# Building a Binder for a Bacterial Phosphotyrosine Phosphatase

## The target and its site

The target is a bacterial phosphotyrosine protein phosphatase I domain-containing protein. Everything said here about binding, structures and outcomes alike, is computed rather than measured in a laboratory.

Target sequence: MRFLFVCTGNTCRSPIAERLARRLYPEHEWQSAGVMPLYELQPLSARVITEAGGSAEGFSGQDVHDLDLSQFDHVILIGETARNHSGPLPEGVGQHIWYIFDPYNAIGTDEERLEIYREAREEILSHLEELASELGLEKASAG

The binder is a 63-residue miniprotein.

Starting design: MRRRRRRLRRLLEELLRDDPPEVAVIKFYERYAGSLDAESPEAREVREVVYEFMRENGLARRQ

Structure prediction before any mutation:
Amino acid sequence: MRFLFVCTGNTCRSPIAERLARRLYPEHEWQSAGVMPLYELQPLSARVITEAGGSAEGFSGQDVHDLDLSQFDHVILIGETARNHSGPLPEGVGQHIWYIFDPYNAIGTDEERLEIYREAREEILSHLEELASELGLEKASAG
Amino acid sequence: MRRRRRRLRRLLEELLRDDPPEVAVIKFYERYAGSLDAESPEAREVREVVYEFMRENGLARRQ
């Protein structure tokens, strides 16, 4: 199946979701986009992806409005702005809405901000496991 | 009339006091447009301010 994660900037929450979903469920296609994309992956996003065994390599942001949403089986809208500003989903596309704190808003030392990114990652992984269970997706073989 | 646009620009500048430009623009968009109807005049004006700022500051799509 083909999945799209959407957040506001496509630099934190949706890239983390995309890259960890690719690691965990590699038999499916996972992409991400932003309502107002910044195009560059945040360094702390890349850090928490690689800590969890995902790959941050080759990431480039994309605008959800440039995509034909009918190509996806499921679209996951992360946050109210993504929900309200991604445009209408075509008939037959599964819609999912996740409310996850945007770690980009975190204030503090680098270590304090990194911990907030880790918390967002764990929440993303929890939602992803629920989605996979609902849809009957199988994790990659233990490797 | 550009009164609302100037007010929105001042609000974005206030965020820039505490945040780098790439953070400030995300916070601004979410705060002033995110819960509005995307096609409302209000949301459209916020987007115009945001994208103009992004072009001026090298945050737009790579050329």

The site mixes characters. Target residues Met36, Leu38, Tyr39 and Tyr104 offer greasy or aromatic surface, Arg13 is positive, Asp102 is negative, and Thr8, Asn84, His85 and Asn105 are polar. At the start, the binder's helix 2 (Val23 to Ala33) covers most of this, the loop after it runs along Asn84 and His85, and helix 3 and the C-terminal tail reach Met36 and Tyr39.

## Helix 3 and the tail, beside Met36 and Tyr39

What happens when helix 3 takes V50A, trimming a side chain that packs against target Met36, and the tail takes R61K, beside target Tyr39?

Result: this design ranks higher than the start and becomes the current lead. Ala50 still packs against Met36, and Lys61 against Tyr39. Binder Arg47 gains a hydrogen bond to the backbone of target Val35, while Ile26 loses Met36. The new polar link may help, but the two substitutions cannot be separated.

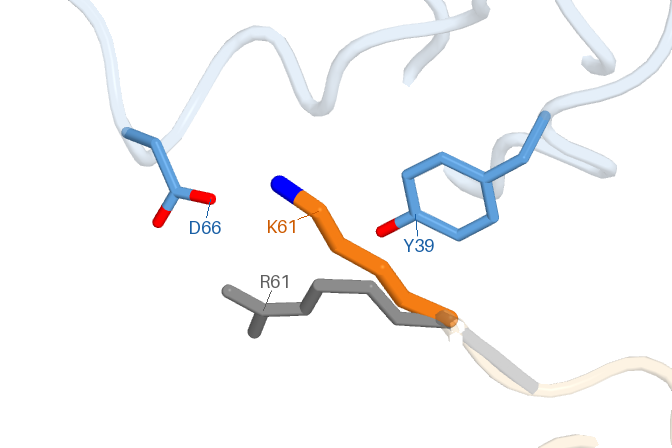
R61K, with target residues Tyr39 and Asp66; the old side chain is gray, the new one orange and the target's residues blue. Throughout, dashed lines are the polar contacts of just the one model drawn; the discussion ignores those that don't recur across predictions.

Can the tail go back to arginine with K61R, while the loop takes L36K, at a residue whose backbone hydrogen-bonds to target His85?

Result: the design ranks about level with the current lead, which stays as it was. Lys36 keeps the backbone bond. Arg61 still packs against Tyr39 and adds a hydrogen bond to target Ser60. Arginine and lysine are both long and positive, which probably explains the similar ranking.

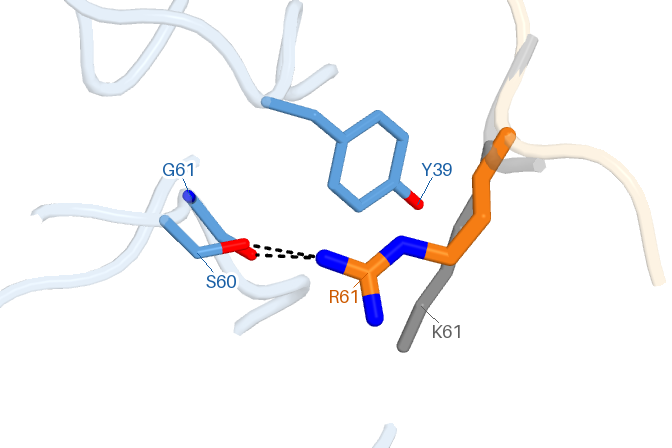
K61R, with target residues Tyr39, Ser60 and Gly61.

Does the tail need its present character? L59K puts a charge where leucine lightly touches target Leu38 and Tyr39, and K61V removes one beside Tyr39.

Result: predicted affinity is far lower, and the lead is kept. Lys59 makes only slight contact with target Glu40, and Val61 only grazes Tyr39. Arg47 loses its bond to Val35, and Met54 its packing on Met36. Valine is probably too short to replace lysine here, though L59K may share the blame.

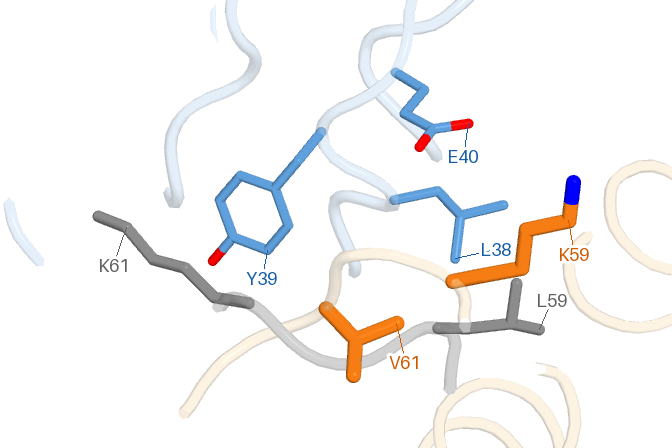
K61V and L59K, with target residues Leu38, Tyr39 and Glu40.

## The turn, beside Asn84 and His85

Gly34 follows helix 2, and its backbone hydrogen-bonds to target Asn84. Can it carry a large ring, G34Y, while V25A shrinks a helix 2 side chain that packs against Met36?

Result: the design ranks far lower and is set aside. The model no longer settles on a binding position, so there are no new contacts to read. Tyrosine's bulk may not fit where glycine had no side chain, but V25A also removes greasy surface.

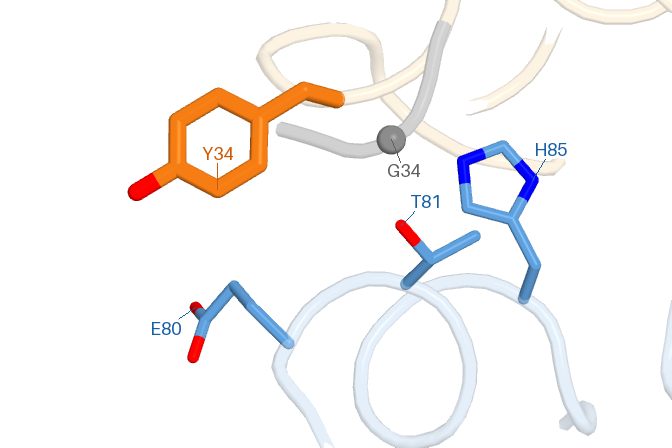
G34Y, with target residues Glu80, Thr81 and His85.

Would a positive charge suit the turn better? G34R places one near target Glu80, and S35A trims the neighbor that lightly touches Glu80 and Asn84.

Result: predicted affinity decreases greatly, so the lead stands. Yet Arg34 packs against Glu80 and Thr81 and keeps the backbone bond to Asn84. Ile26 gains Met36, and Glu30 gains a hydrogen bond to Thr81. Only the slight touch of Ser35 is gone. These contacts do not explain the drop.

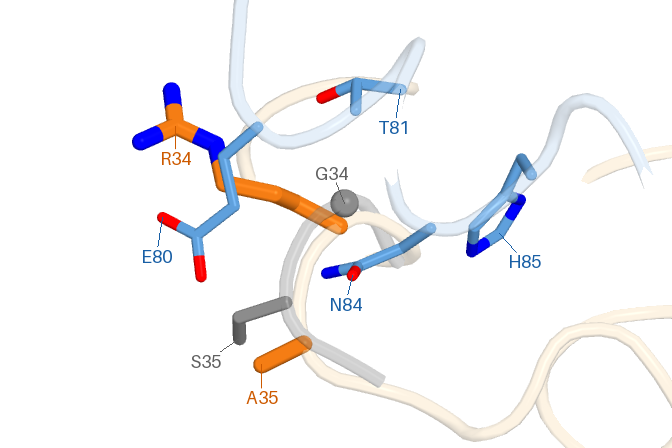
G34R and S35A, with target residues Glu80, Thr81, Asn84 and His85.

Further along the loop, Ala38 packs against His85. Is there room for A38L there, with L59Y in the tail?

Result: far lower in rank, this design is not carried forward. Leu38 leaves His85 and packs against target Val64, while Tyr59 finds no lasting contact. Tyr29 does gain Thr8. The larger side chains may not fit the original arrangement, though which one matters more is unclear.

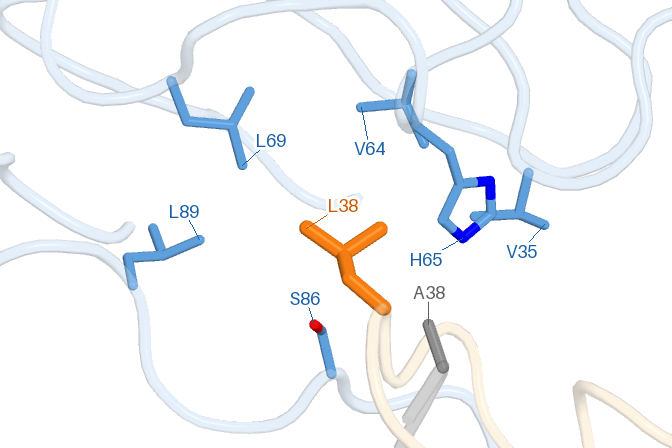
A38L, with target residues Val35, Val64, His65, Leu69, Ser86 and Leu89; the old binder is laid onto the new pose.

## Helix 2 and the tail, beside Arg13, Tyr104 and Tyr39

Glu30 bridges to target Arg13 and hydrogen-bonds to Thr8, but it also sits near the like charge of Asp102. Is E30M a fair trade, made together with A60Q in the tail?

Result: the design ranks lower, and the lead remains. Met30 packs against Thr8 and Asp102 but has no charge to offer Arg13, a likely cost. Gln60 brushes Tyr39 much as Ala60 did. Glu22 gains Leu38, while Arg47 loses its bond to Val35.

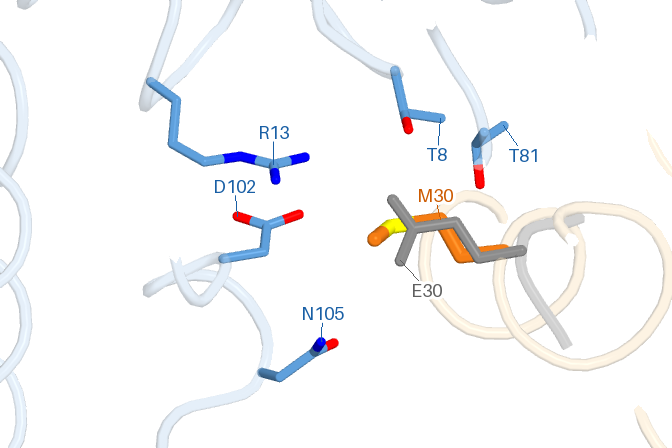
E30M, with target residues Thr8, Arg13, Thr81, Asp102 and Asn105.

How much of the tail can be trimmed? L59A removes greasy bulk, and K61Q exchanges a charge for a shorter polar group.

Result: predicted affinity is far lower, and the substitutions are dropped. Neither Ala59 nor Gln61 holds a stable contact, so Leu38 and Tyr39 lose these partners. Ile26 gains Met36, which evidently does not compensate. Reduced reach is a plausible reason, shared between the two positions.

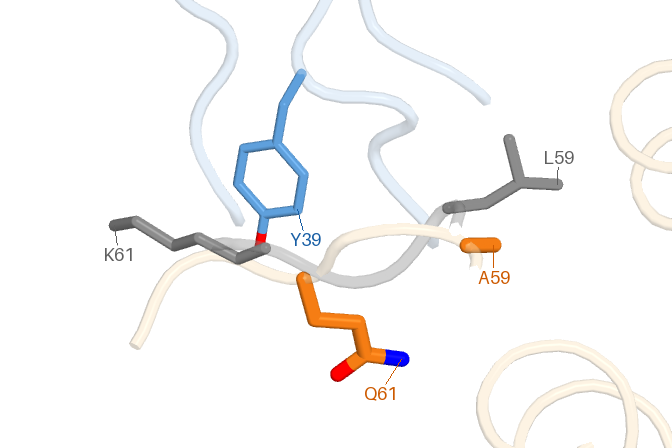
K61Q and L59A, with target residue Tyr39.

Glu22, at the start of helix 2, packs against Tyr104. Would a greasy side chain, E22M, serve better, alongside S35W at the turn?

Result: the design ranks far lower, leaving the lead in place. Met22 keeps Tyr104 and adds Leu38, and the backbone of Val23 gains a hydrogen bond to Tyr104. Trp35, despite its size, only grazes Asn84. The contacts at position 22 look improved, so they do not account for the fall; the bulky tryptophan is one suspect.

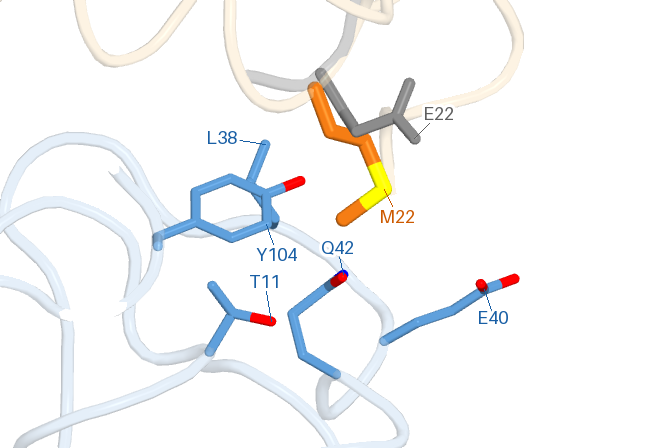
E22M, with target residues Thr11, Leu38, Glu40, Gln42 and Tyr104.

## Helix 3 and its partners, beside Met36

Met54 on helix 3 packs against Met36. What if it becomes a lysine, M54K, while E45A changes a residue with no lasting target contact?

Result: predicted affinity increases, and this design becomes the current lead. Lys54 still packs against Met36 and adds a hydrogen bond to the backbone of target Pro37. Elsewhere, Arg47 gains a salt bridge with target Asp63, Tyr51 a hydrogen bond to Asp63, and Ile26 packing on Met36. Lysine's long chain and charged end plausibly serve both roles, though E45A was never tested apart.

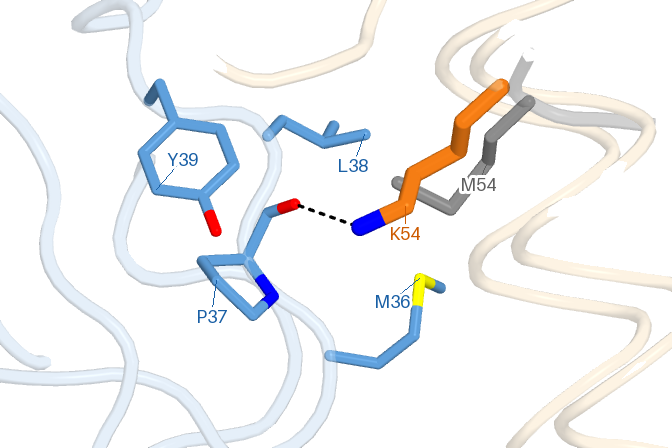
M54K, with target residues Met36, Pro37, Leu38 and Tyr39.

Arg47 now bonds to Val35's backbone, Asp63 and His65. Can histidine do that work, R47H, with another histidine at the start of helix 2, E22H?

Result: the design ranks lower and the lead is kept. His22 gains hydrogen bonds to Tyr104, but His47 holds nothing steadily. Ala50 packs more firmly on Met36 and Tyr51 bonds to Val35's backbone, while Glu30 loses Thr81. Histidine is shorter than arginine and less reliably charged, a probable reason for the loss.

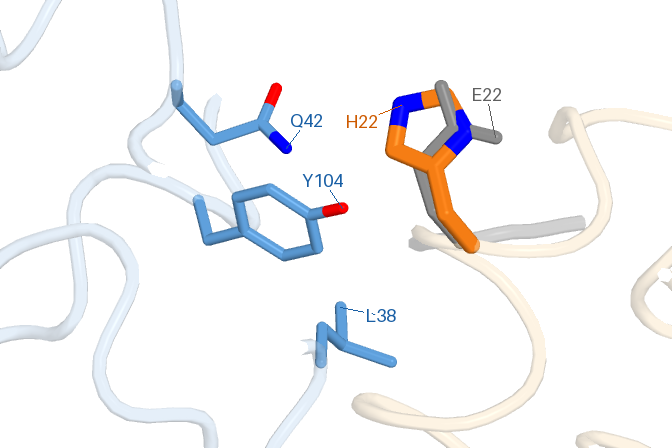
E22H, with target residues Leu38, Gln42 and Tyr104.

Could an aromatic ring replace the acid beside Arg13, E30Y, while A50N adds polarity where alanine lightly touches Met36?

Result: predicted affinity falls far below the lead, which is unchanged. The model finds no dependable placement, so the fate of each contact is unknown. Tyrosine lacks the negative charge that pairs with Arg13, and that may matter, but A50N is not excluded as a cause.

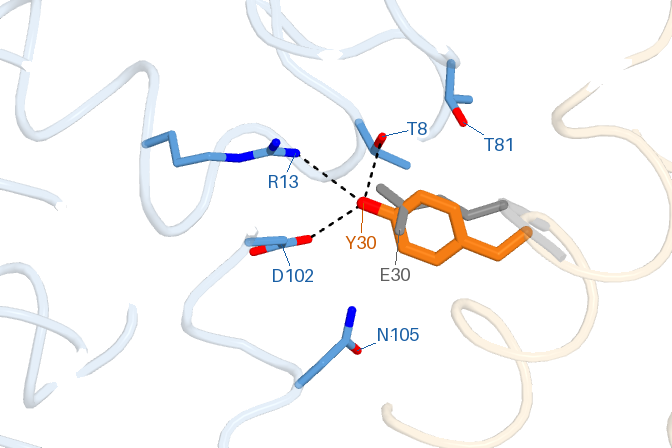
E30Y, with target residues Thr8, Arg13, Thr81, Asp102 and Asn105.

## Helix 2 and the turn, from Met36 to Asn105

Ile26 packs against Thr8, Met36, Leu38 and Tyr104; Tyr29 packs against Met36, Thr81 and His85 and hydrogen-bonds to His85. What follows from I26V with Y29D?

Result: the design ranks far lower, and the lead holds. The binder is modelled in a different place: Val26 packs against target Tyr99, Ile100 and Phe101, and Asp29 against Phe101. A small charged aspartate is a poor substitute for tyrosine's ring, which may contribute to the loss of the original position.

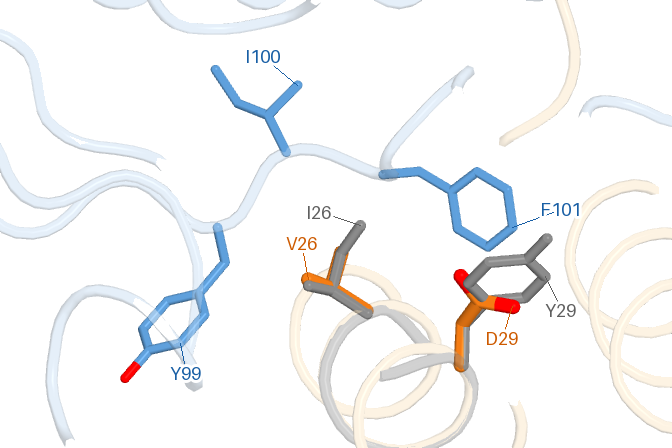
I26V and Y29D, with target residues Tyr99, Ile100 and Phe101; the old binder is laid onto the new pose.

Does proline suit the turn, G34P, when E22Q also removes a charge beside Tyr104?

Result: predicted affinity is much lower, so neither substitution is kept. Pro34 packs against Glu80 and Thr81 and retains the backbone bond to Asn84. Glu30 gains a hydrogen bond to Thr81, and Ala33 packs on His85. But Gln22 only skims Leu38 and Tyr104, Ile26 loses Thr8, Lys27 loses Asn105, and Tyr29 loses its hydrogen bond to His85. Added bulk at the turn may disturb its neighbors.

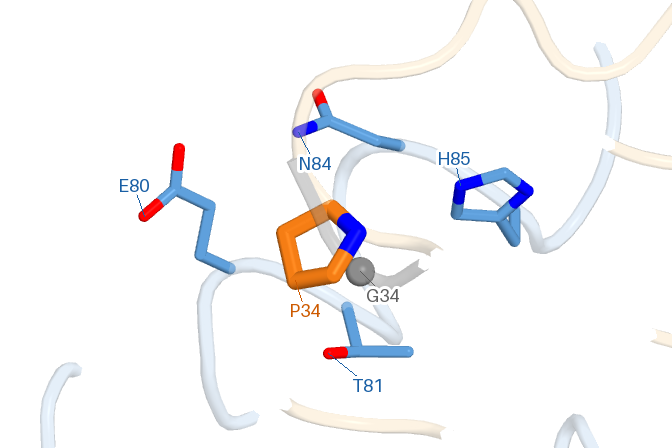
G34P, with target residues Glu80, Thr81, Asn84 and His85.

Can Tyr29 give up its ring but stay greasy, Y29I, with a polar side chain at the turn, G34Q?

Result: the design ranks far below the lead and is not adopted. No reliable binding position emerges. Isoleucine can be greasy against Met36 but has no hydroxyl or ring to offer His85, a possible cause alongside G34Q.

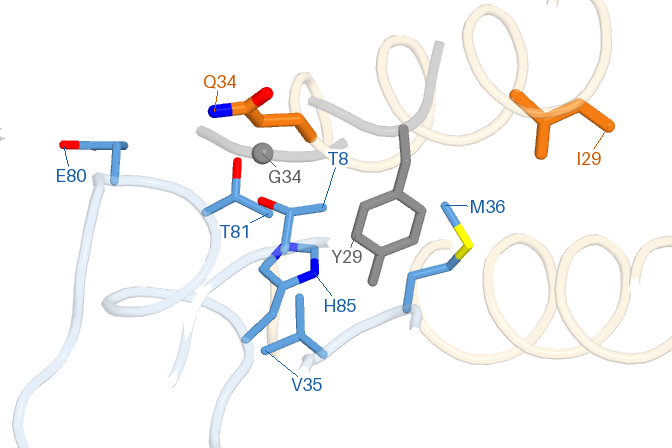
Y29I and G34Q, with target residues Thr8, Val35, Met36, Glu80, Thr81 and His85; the variant is laid onto the earlier design's pose.

Lys27 packs against Asn105, and the backbone of Ala33 hydrogen-bonds to His85. What do K27N and A33P do to helix 2?

Result: predicted affinity decreases sharply; the lead stays. The modelled position is again uncertain. Proline tends to disrupt helices, so A33P is a reasonable suspect, but K27N also shortens a side chain and removes its charge.

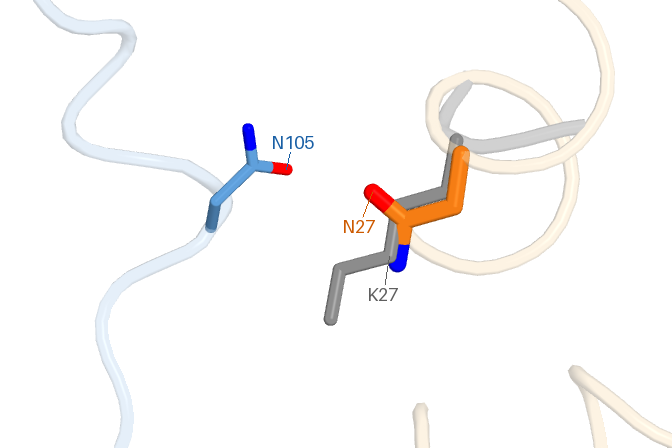
K27N, with target residue Asn105; the variant is laid onto the earlier design's pose.

Might greasier side chains along this helix do better, E22Y facing Tyr104 and E30L facing Arg13?

Result: far lower in rank, the design is discarded. Its placement cannot be trusted, so the new contacts are unknown. Leucine cannot form the salt bridge with Arg13, a likely weakness, though E22Y is not cleared.

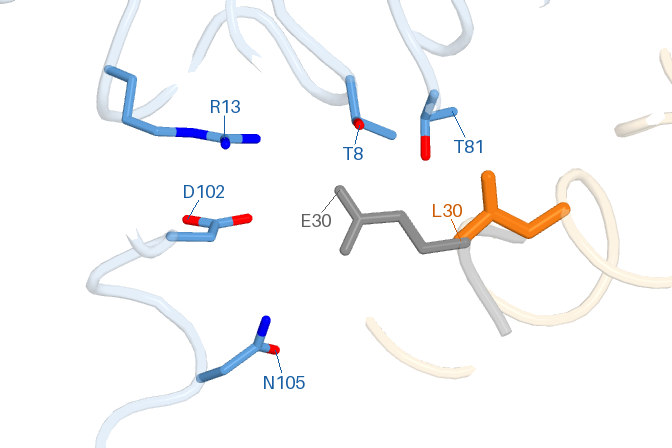
E30L, with target residues Thr8, Arg13, Thr81, Asp102 and Asn105.

## Across the interface, from Tyr39 to Thr8

Will arginine do lysine's job on helix 3, K54R, while the tail's charge is reversed by K61E?

Result: predicted affinity is far lower, and the lead is retained. Arg54 keeps both the packing on Met36 and the hydrogen bond to Pro37's backbone. Glu61 barely reaches Tyr39. Tyr29 gains Val35, but Glu30 loses Thr81, and Arg47 loses Val35's backbone and Asp63. A negative tail residue probably suits a surface containing Glu40 poorly.

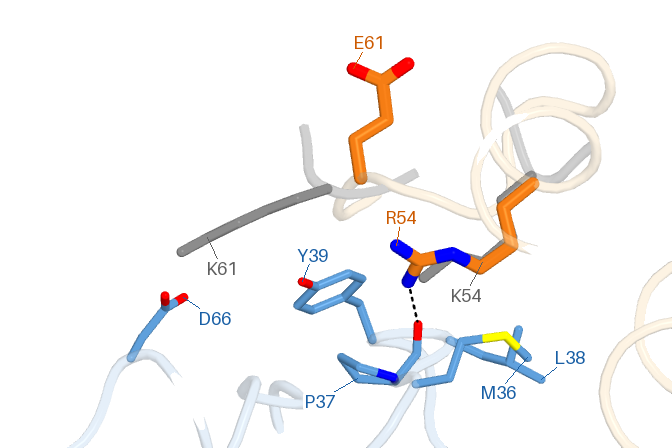
K54R and K61E, with target residues Met36, Pro37, Leu38, Tyr39 and Asp66.

What if a charge enters the greasy center of helix 2, I26R, while E30M removes one nearby?

Result: the design ranks far lower, and the lead is unchanged. The model commits to no clear position. Arginine is large and charged where isoleucine packs against Met36, Leu38 and Tyr104, a plausible mismatch. E30M also removes the partner of Arg13.

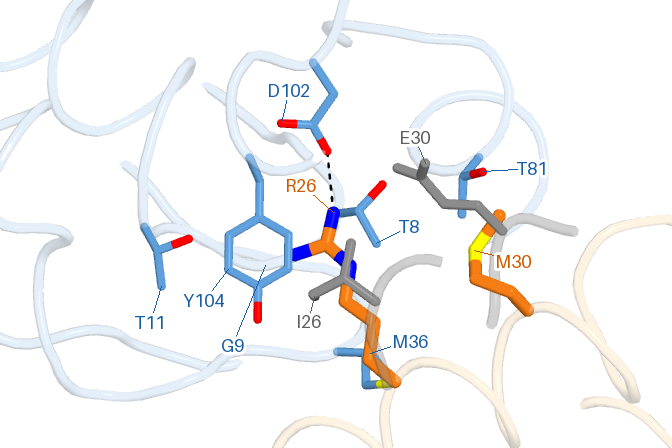
I26R and E30M, with target residues Thr8, Gly9, Thr11, Met36, Thr81, Asp102 and Tyr104.

The best design overall is therefore the one that joins V50A and R61K with E45A and M54K. It ranks far higher than the start, and its modelled interface is confident.

Final design: MRRRRRRLRRLLEELLRDDPPEVAVIKFYERYAGSLDAESPEARAVREVAYEFKRENGLAKRQ

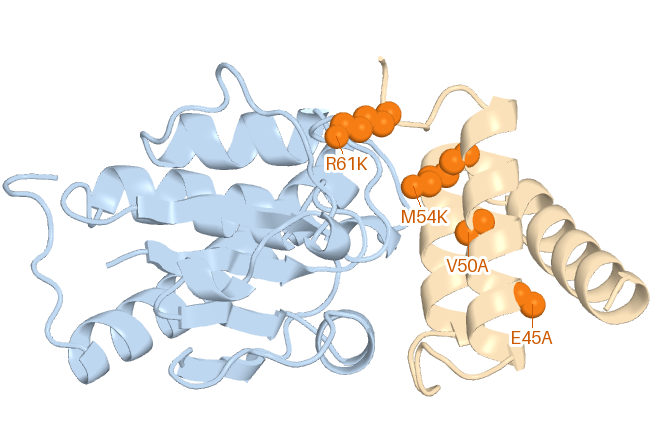
The whole final complex, with the target pale blue, the binder pale orange and the side chains that differ from the start shown as orange spheres.

## What this target wants from a binder

The predictions favor a helix 2 with a greasy Ile26 against Met36, Leu38 and Tyr104, an aromatic Tyr29 by Met36 and His85, and an acidic Glu30 paired with Arg13. Every tested replacement at these positions ranks lower, though always with a second substitution.

At the turn, glycine at 34 looks safest: tyrosine, arginine, proline and glutamine all appear in designs that rank far lower. Position 36 seems more tolerant, since its contact comes from the backbone.

On helix 3, the predictions favor a long positive Arg47 near Asp63, and Lys54, which packs on Met36 and bonds to Pro37's backbone. Arg54 keeps those contacts, but its own effect is unresolved. Small Ala50 is compatible with the best design.

In the tail, they favor leucine at 59 and a long positive residue at 61, where lysine and arginine rank about level. Valine, glutamine and glutamate at 61 all accompany large drops. Position 22 stays unsettled, because extra contacts there never came with a higher rank.

What to avoid, then, is bulk at the turn, charge in the greasy center of helix 2, and loss of the charges facing Arg13 and Asp63. Because the substitutions came in pairs, these remain leanings rather than rules.